A tyrosine on one of the target's helices stands out at this site, because it offers the binder both a ring to lean against and a hydrogen-bonding partner. The target is a DUF86 domain-containing protein from Thermoprotei, and the binder is a helical minibinder of 75 residues. Nothing here comes from experiment: the structures and the effects on binding are all computational predictions.

Target sequence: MGAVERILKLLLYYTSLLDNVKVEDLDDVYKFFSAVYMLQAQAQALIDIAVKAAAALGMEVEGYIDAGVKLRTAGVIDEDEFKRYRAVVRFRNIVVHQYGAVDAAVVKRIVRDREYREVAKLAVKIVEELRRRGADP

Starting binder: DKSLEKIYFSAFLKFIRQRLRIMLKSKKVSKKKKKDVKSLYNNVQKVHDLFENNDDPDYDKLFSIIKDEIKKILQ

The two are predicted to dock like this:
Amino acid sequence: MGAVERILKLLLYYTSLLDNVKVEDLDDVYKFFSAVYMLQAQAQALIDIAVKAAAALGMEVEGYIDAGVKLRTAGVIDEDEFKRYRAVVRFRNIVVHQYGAVDAAVVKRIVRDREYREVAKLAVKIVEELRRRGADP
Amino acid sequence: DKSLEKIYFSAFLKFIRQRLRIMLKSKKVSKKKKKDVKSLYNNVQKVHDLFENNDDPDYDKLFSIIKDEIKKILQ
């Protein structure tokens, strides 16, 4: 029933799928597309969490990056966490709007270095901080 | 238990459907190209049906049905 909790569960589901992805499989065309989809779905879930979190804290959100700015201003996330959030927004925008600009080396790095797990940690932190503050959407 | 190949193919079908829907709505895609996109969309639906109706499909064979159209349209 909690919208933010449902979105977090979806994000963690895609994180678990990404744990199965092998870097060597990404030379296969359809497996590469599969990984991009999983990353885009995870990214969108993080953005949705950030937007709802900023709104739950009473802030007016003027776009995806602005949600991260508001969370940083409120002390929910620090500067390095904001930079990671901003990179996630930029990646999602490339996938959705400029798919031809998707860099295979970046996708491989995210999988190889398990950078998508840091996205999941960030999502959990935002949700836990909302709860600690008594803001419960 | 789901195999890794099934996980990949399921996510691939979601990806390709999403891309094709975006292209069909886009003002930047010509009417001529949208006819090719619609043809691919229909063939993706056929591949999806084959995927759903077989517990252990040959995923390379399923992909081969749409591979050339994907290269033409998304490259």

That tyrosine is the target's Tyr30, which meets binder residues Glu5, Phe9, Phe12 and Phe63. The binder's first helix supplies most of the interface, with support from the third. Each variant makes one swap in the parent sequence, meaning the best design so far, and is judged against it. Swapped residues always belong to the binder.

In this binder, Phe12 to Met is predicted to reduce binding sharply. Phe12, in the first helix, lies against the target's Tyr30 and Phe33 and has a backbone hydrogen bond to its Ser34. With methionine, the binder cannot be placed reliably. A flexible chain is probably a poor substitute for a flat ring between aromatic neighbours, and Phe12 stays.

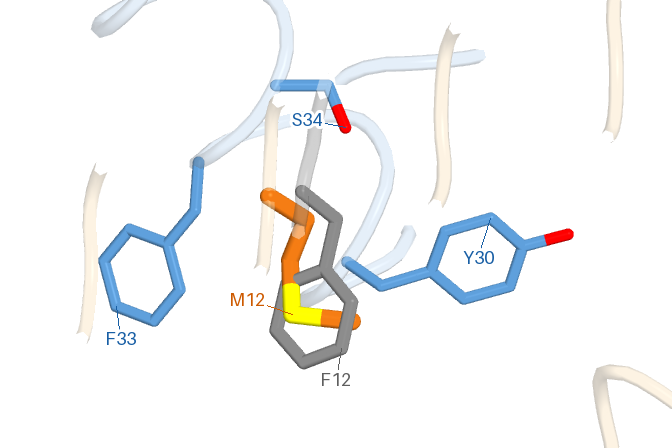
Phe12 to Met, with the old side chain in gray, the new one in orange and target residues Tyr30, Phe33 and Ser34 in blue. Dashes in these pictures mark polar contacts in a single prediction; a bond that most other predictions lack is treated as absent in the text.

With Glu5 to Trp introduced, the predicted affinity falls steeply. Near the start of the first helix, Glu5 hydrogen bonds to the target's Tyr30 and forms a salt bridge with its Lys31. Tryptophan is bulky and cannot supply the charge, a likely explanation, though this variant yields no trustworthy complex to inspect.

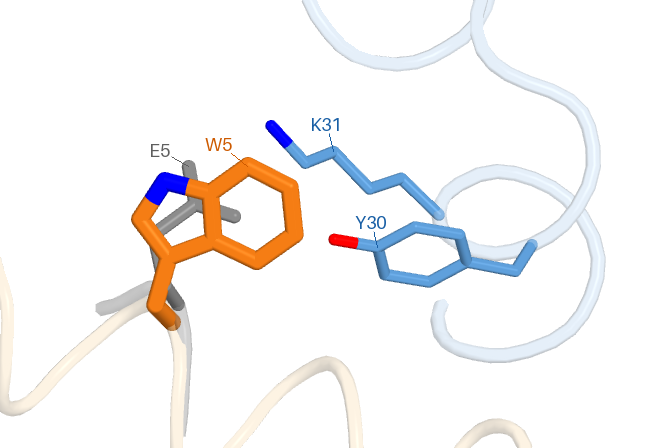
Glu5 to Trp, overlaid on the parent's pose beside target Tyr30 and Lys31.

Lys14 to Arg is expected to weaken binding greatly. Both side chains are positive, and both rest against the target's Tyr37 from the first helix. The contacts do not explain why so conservative a swap costs so much.

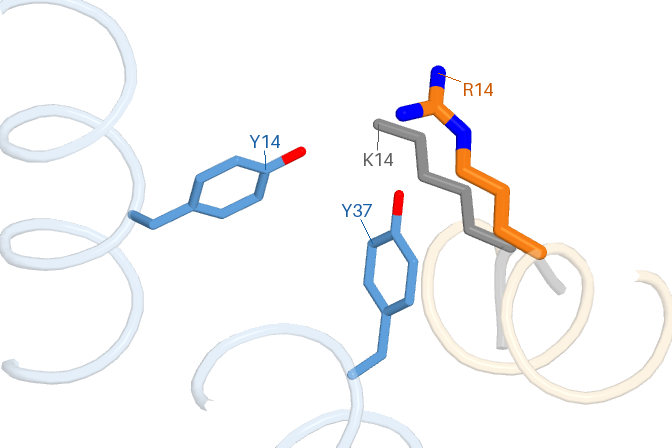
Lys14 to Arg, with target Tyr14 and Tyr37.

The Asp60 to Trp variant is predicted to bind far more weakly than the parent sequence. Asp60, in the third helix, only grazes the target's Tyr30. Tryptophan finds no lasting partner, and binder Ile70 loses its contact with target Phe33, so the extra bulk may disturb how this helix sits.

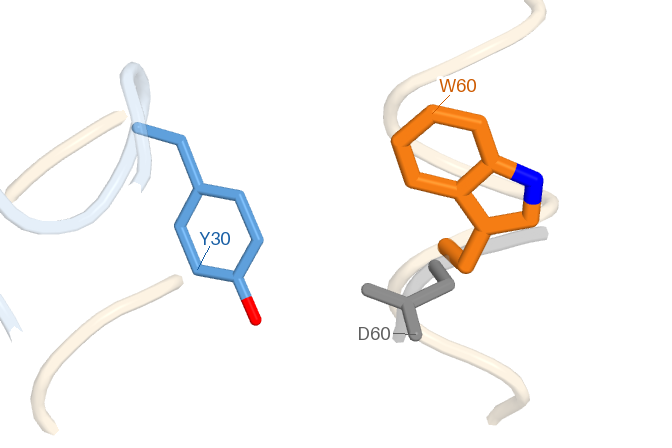
Asp60 to Trp, near target Tyr30.

Swapping Leu74 to Phe strongly reduces modelled binding. The leucine, at the end of the third helix, has no stable contact with the target, whereas phenylalanine reaches target Tyr99. Contacts also change along the first helix: binder Phe15 and Ile22 gain some, but binder Tyr8 trades its hydrogen bond to the target's Lys22 backbone and its packing against Asp25 for contact with Met38. The gains apparently do not cover the losses.

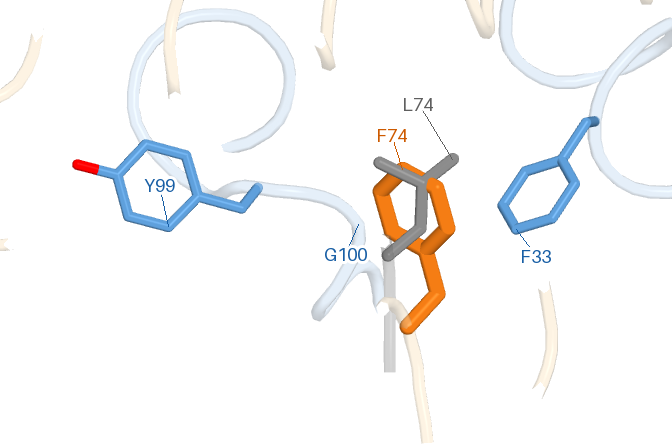
Leu74 to Phe, with target Phe33, Tyr99 and Gly100.

On changing Glu5 to Asp, the computed affinity drops a long way. The charge is the same, but the shorter side chain only brushes target Lys31, and both the salt bridge and the hydrogen bond to target Tyr30 disappear. Binder Tyr8 also loses its hydrogen bonds to the target's Lys22 and Asp25. Together with the tryptophan result, this suggests that position 5 needs both negative charge and reach.

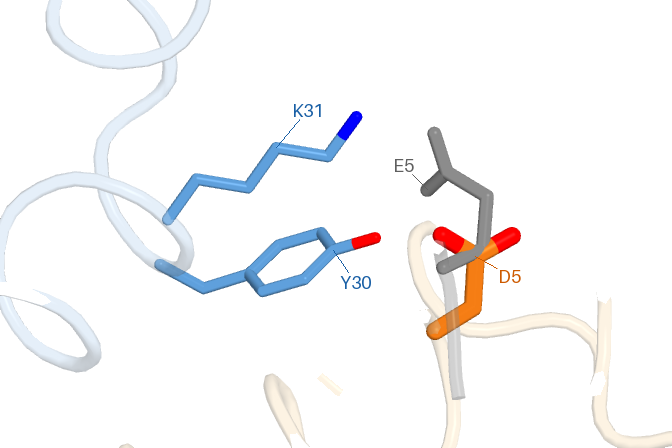
Glu5 to Asp, beside target Tyr30 and Lys31.

Arg19 to Gln is expected to improve binding. Further along the first helix, arginine hydrogen bonds to the backbone of the target's Val95 and Val96 and lies against its Tyr99, while glutamine only skims Val95 and Tyr99. Losing contacts does not explain a gain, although a smaller, neutral residue may be cheaper to shield from water beside this largely nonpolar patch. This variant becomes the parent sequence.

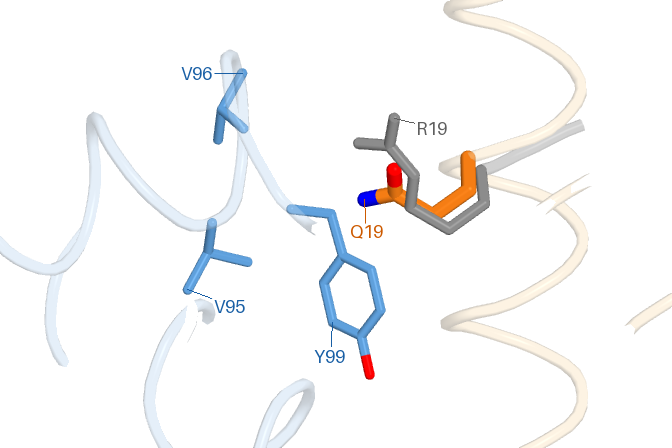
Arg19 to Gln, with target Val95, Val96 and Tyr99.

The Phe15 to Tyr variant is predicted to bind much more weakly than the new parent sequence. Phe15 sits among the target's Phe33, Val36, Tyr37 and Tyr99. Tyrosine loses Tyr99, while binder Ile70 parts from target Phe33 and binder Tyr8 loses its bond to the target's Lys22 backbone. The added hydroxyl probably fits poorly in this hydrophobic cluster.

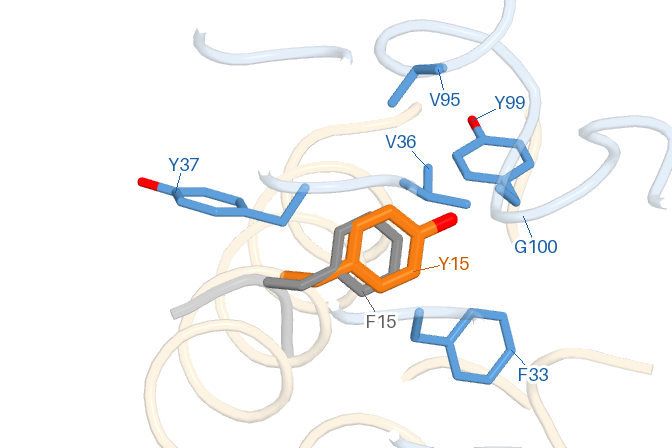
Phe15 to Tyr, among target Phe33, Val36, Tyr37 and Tyr99.

In this binder, Tyr8 to Glu cuts predicted binding severely. Tyr8 nestles against the target's Val21, Asp25, Lys31 and Ser34, with hydrogen bonds that include one to Asp25. Glutamate replaces all of this with a salt bridge to Lys31, the binder shifts, and its Glu5 loses hold of target Tyr30 and Lys31. In effect, the salt bridge changes hands while the ring's packing is lost.

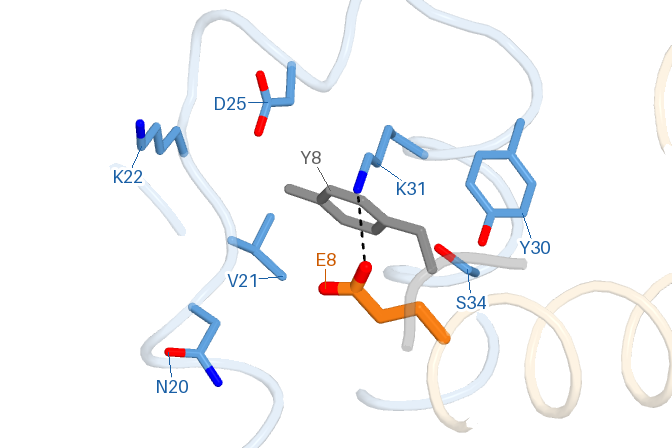
Tyr8 to Glu, with target Val21, Lys22, Asp25, Lys31 and Ser34.

With Phe9 to Gln in place, the modelled affinity falls heavily. Phe9 presses against target Tyr30, which glutamine hardly reaches, and the salt bridge from binder Glu5 to target Lys31 goes too. Although some contacts appear elsewhere, Tyr30 seems to need a substantial nonpolar neighbour here.

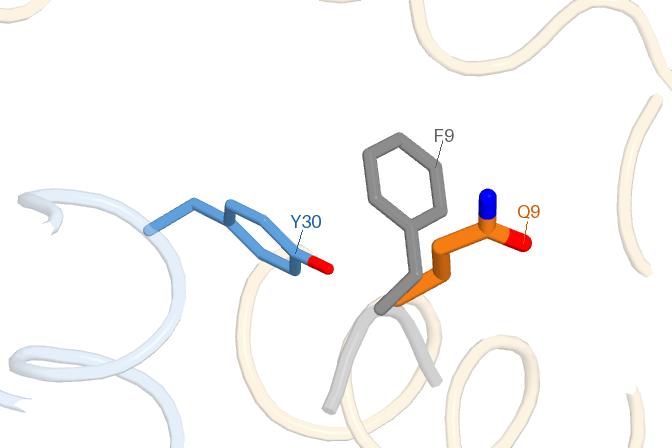
Phe9 to Gln, next to target Tyr30.

Lys32 to Ser is expected to leave binding about as it is. This position is in the second helix, and neither residue makes a lasting contact with the target, which fits the neutral result. The parent sequence keeps its lysine.

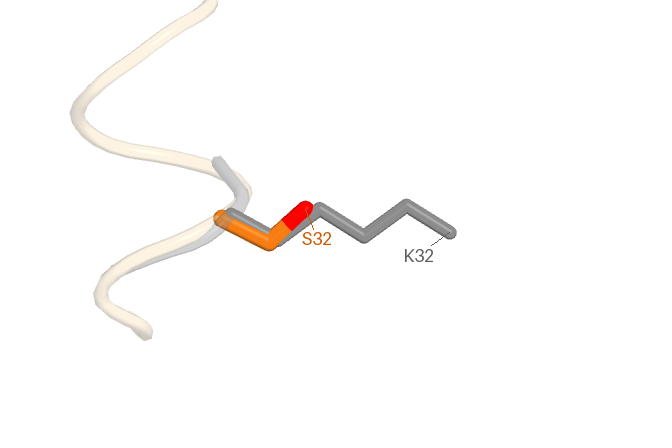
Lys32 to Ser, with no target residue near enough to draw.

The Leu4 to Phe variant is predicted to bind more strongly than the parent sequence. In the parent, leucine rests on target Asn20, while the ring also reaches the target's Leu17 and Val21. That wider hydrophobic contact seems to outweigh the hydrogen bonds lost from binder Glu5 to target Tyr30 and from binder Tyr8 to the target's Lys22 backbone. Phe4 is carried forward alongside Gln19.

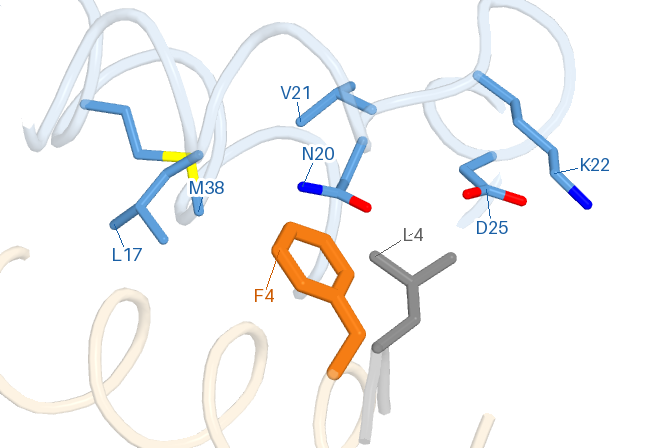
Leu4 to Phe, with target Leu17, Asn20, Val21 and Lys22.

Swapping Ala11 to Lys drastically reduces computed binding. Ala11 sits against target Ser34, on the contact face of the first helix, and the lysine variant has no dependable bound arrangement. There is probably too little room for a long, charged side chain.

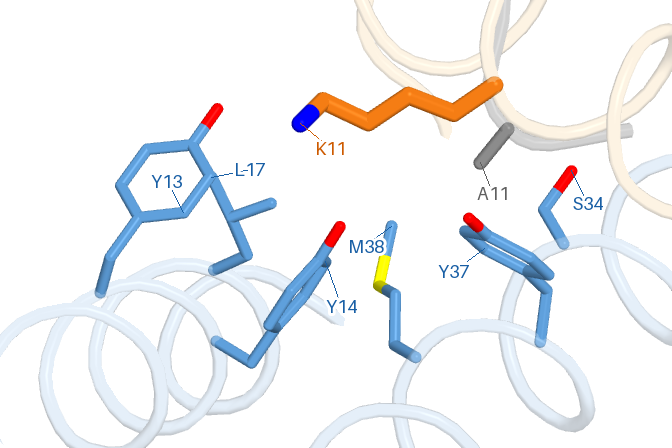
Ala11 to Lys, overlaid on the parent's pose near target Leu17, Ser34, Tyr37 and Met38.

With Tyr8 to Phe introduced, the predicted affinity falls. The ring keeps its neighbours and adds target Met38, and binder Glu5 regains its bond to target Tyr30, but the hydrogen bond to target Asp25 goes with the hydroxyl. The penalty is milder than it was for glutamate, suggesting that ring and hydroxyl each contribute.

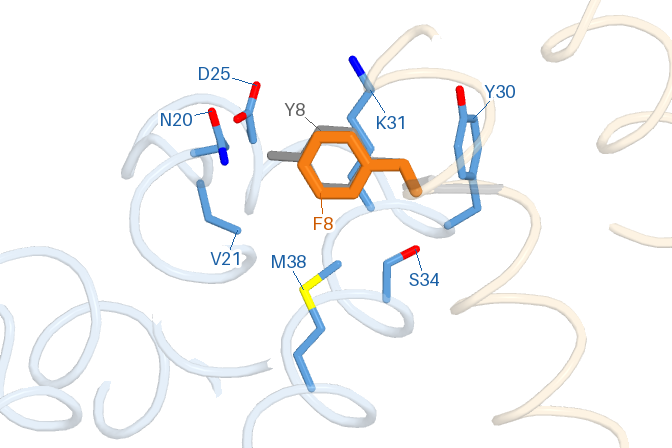
Tyr8 to Phe, with target Val21, Asp25, Lys31, Ser34 and Met38.

Ile22 to Arg is expected to leave binding roughly unchanged. Both residues contact target Val96 from the first helix, and arginine adds a hydrogen bond to target Gln40. That bond may only repay the cost of drawing a charged group partly out of water. Ile22 stays.

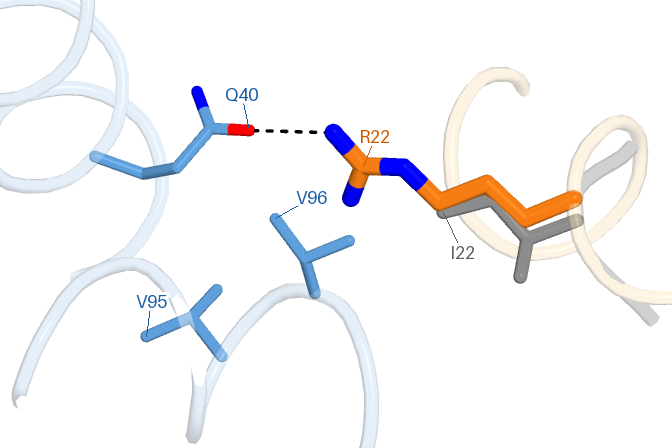
Ile22 to Arg, beside target Gln40, Val95 and Val96.

The Lys14 to Trp variant is modelled as binding far more weakly than the parent sequence. Tryptophan fails to keep lysine's contact with target Tyr37, and the binder moves. Its third helix gains contacts with target Val29, but its Phe4 leaves the target's Asn20 and Val21, and its Glu5 loses the salt bridge. The large ring may be incompatible with the original seating.

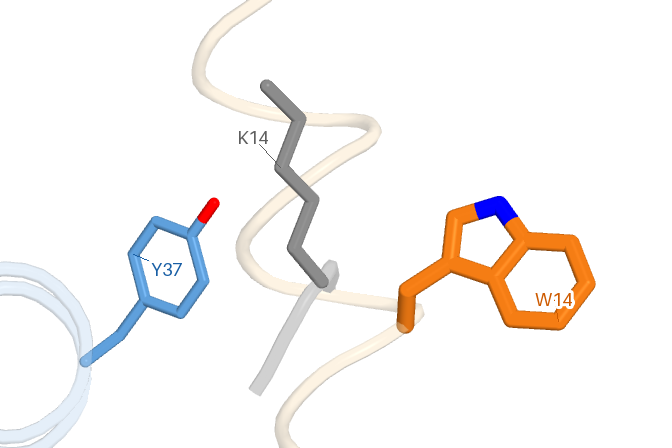
Lys14 to Trp, with target Tyr37.

In this binder, Lys14 to Phe reduces predicted binding. Like lysine, phenylalanine lies against target Tyr37, so the contacts offer no clear cause. Since arginine, tryptophan and phenylalanine all end in broad, flat groups, lysine's slender chain may simply fit better.

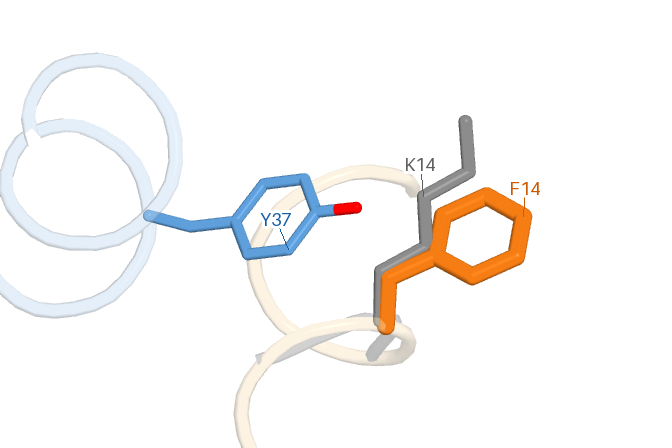
Lys14 to Phe, beside target Tyr37.

With Phe4 to Tyr introduced, the computed affinity drops sharply. Tyrosine keeps target Asn20 but loses Leu17 and Val21, the very contacts that phenylalanine gained over leucine. New hydrogen bonds from binder Glu5 and Tyr8 do not compensate. The polar hydroxyl probably keeps the ring from settling on this hydrophobic patch.

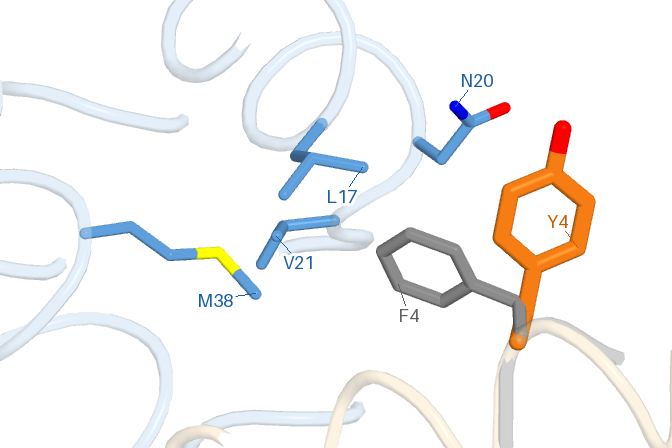
Phe4 to Tyr, with target Leu17, Asn20, Val21 and Met38.

The best design overall carries Arg19 to Gln and Leu4 to Phe. It is predicted to bind better than the starting binder, and its interface is modelled with confidence.

Final binder: DKSFEKIYFSAFLKFIRQQLRIMLKSKKVSKKKKKDVKSLYNNVQKVHDLFENNDDPDYDKLFSIIKDEIKKILQ

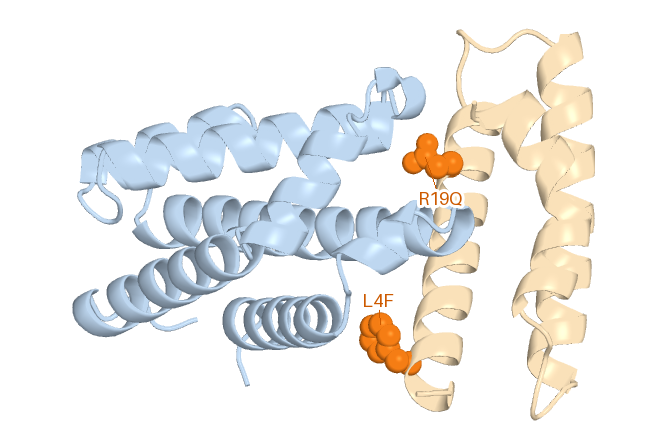
The whole final complex, with the target in pale blue, the binder in pale orange and its changed side chains, Phe4 and Gln19, as orange spheres.

For this target, the predictions favor an aromatic face on the binder's first helix. Phe4 covers the target's Leu17 and Val21, Phe9 and Phe12 meet its Tyr30, and Phe15 sits in the cluster around its Phe33 and Tyr37. Binder Phe63 and Ile70 add support from the third helix, though neither was varied. Hydroxyls need careful placement: phenylalanine is preferred at binder positions 4 and 15, but tyrosine at position 8, where it can bond to target Asp25.

Around that face, the predictions favor glutamate at binder position 5 to reach target Lys31, a small alanine at 11, lysine at 14, and glutamine over arginine at 19, where in the final complex it hydrogen bonds to the target's Val95 backbone. Serine at 32 and arginine at 22 are tolerated without clear benefit. They argue against replacing the interface rings with flexible or polar chains, shortening Glu5, crowding position 11, or adding large aromatics at 5, 14, 60 or 74, even where the swap creates a new contact.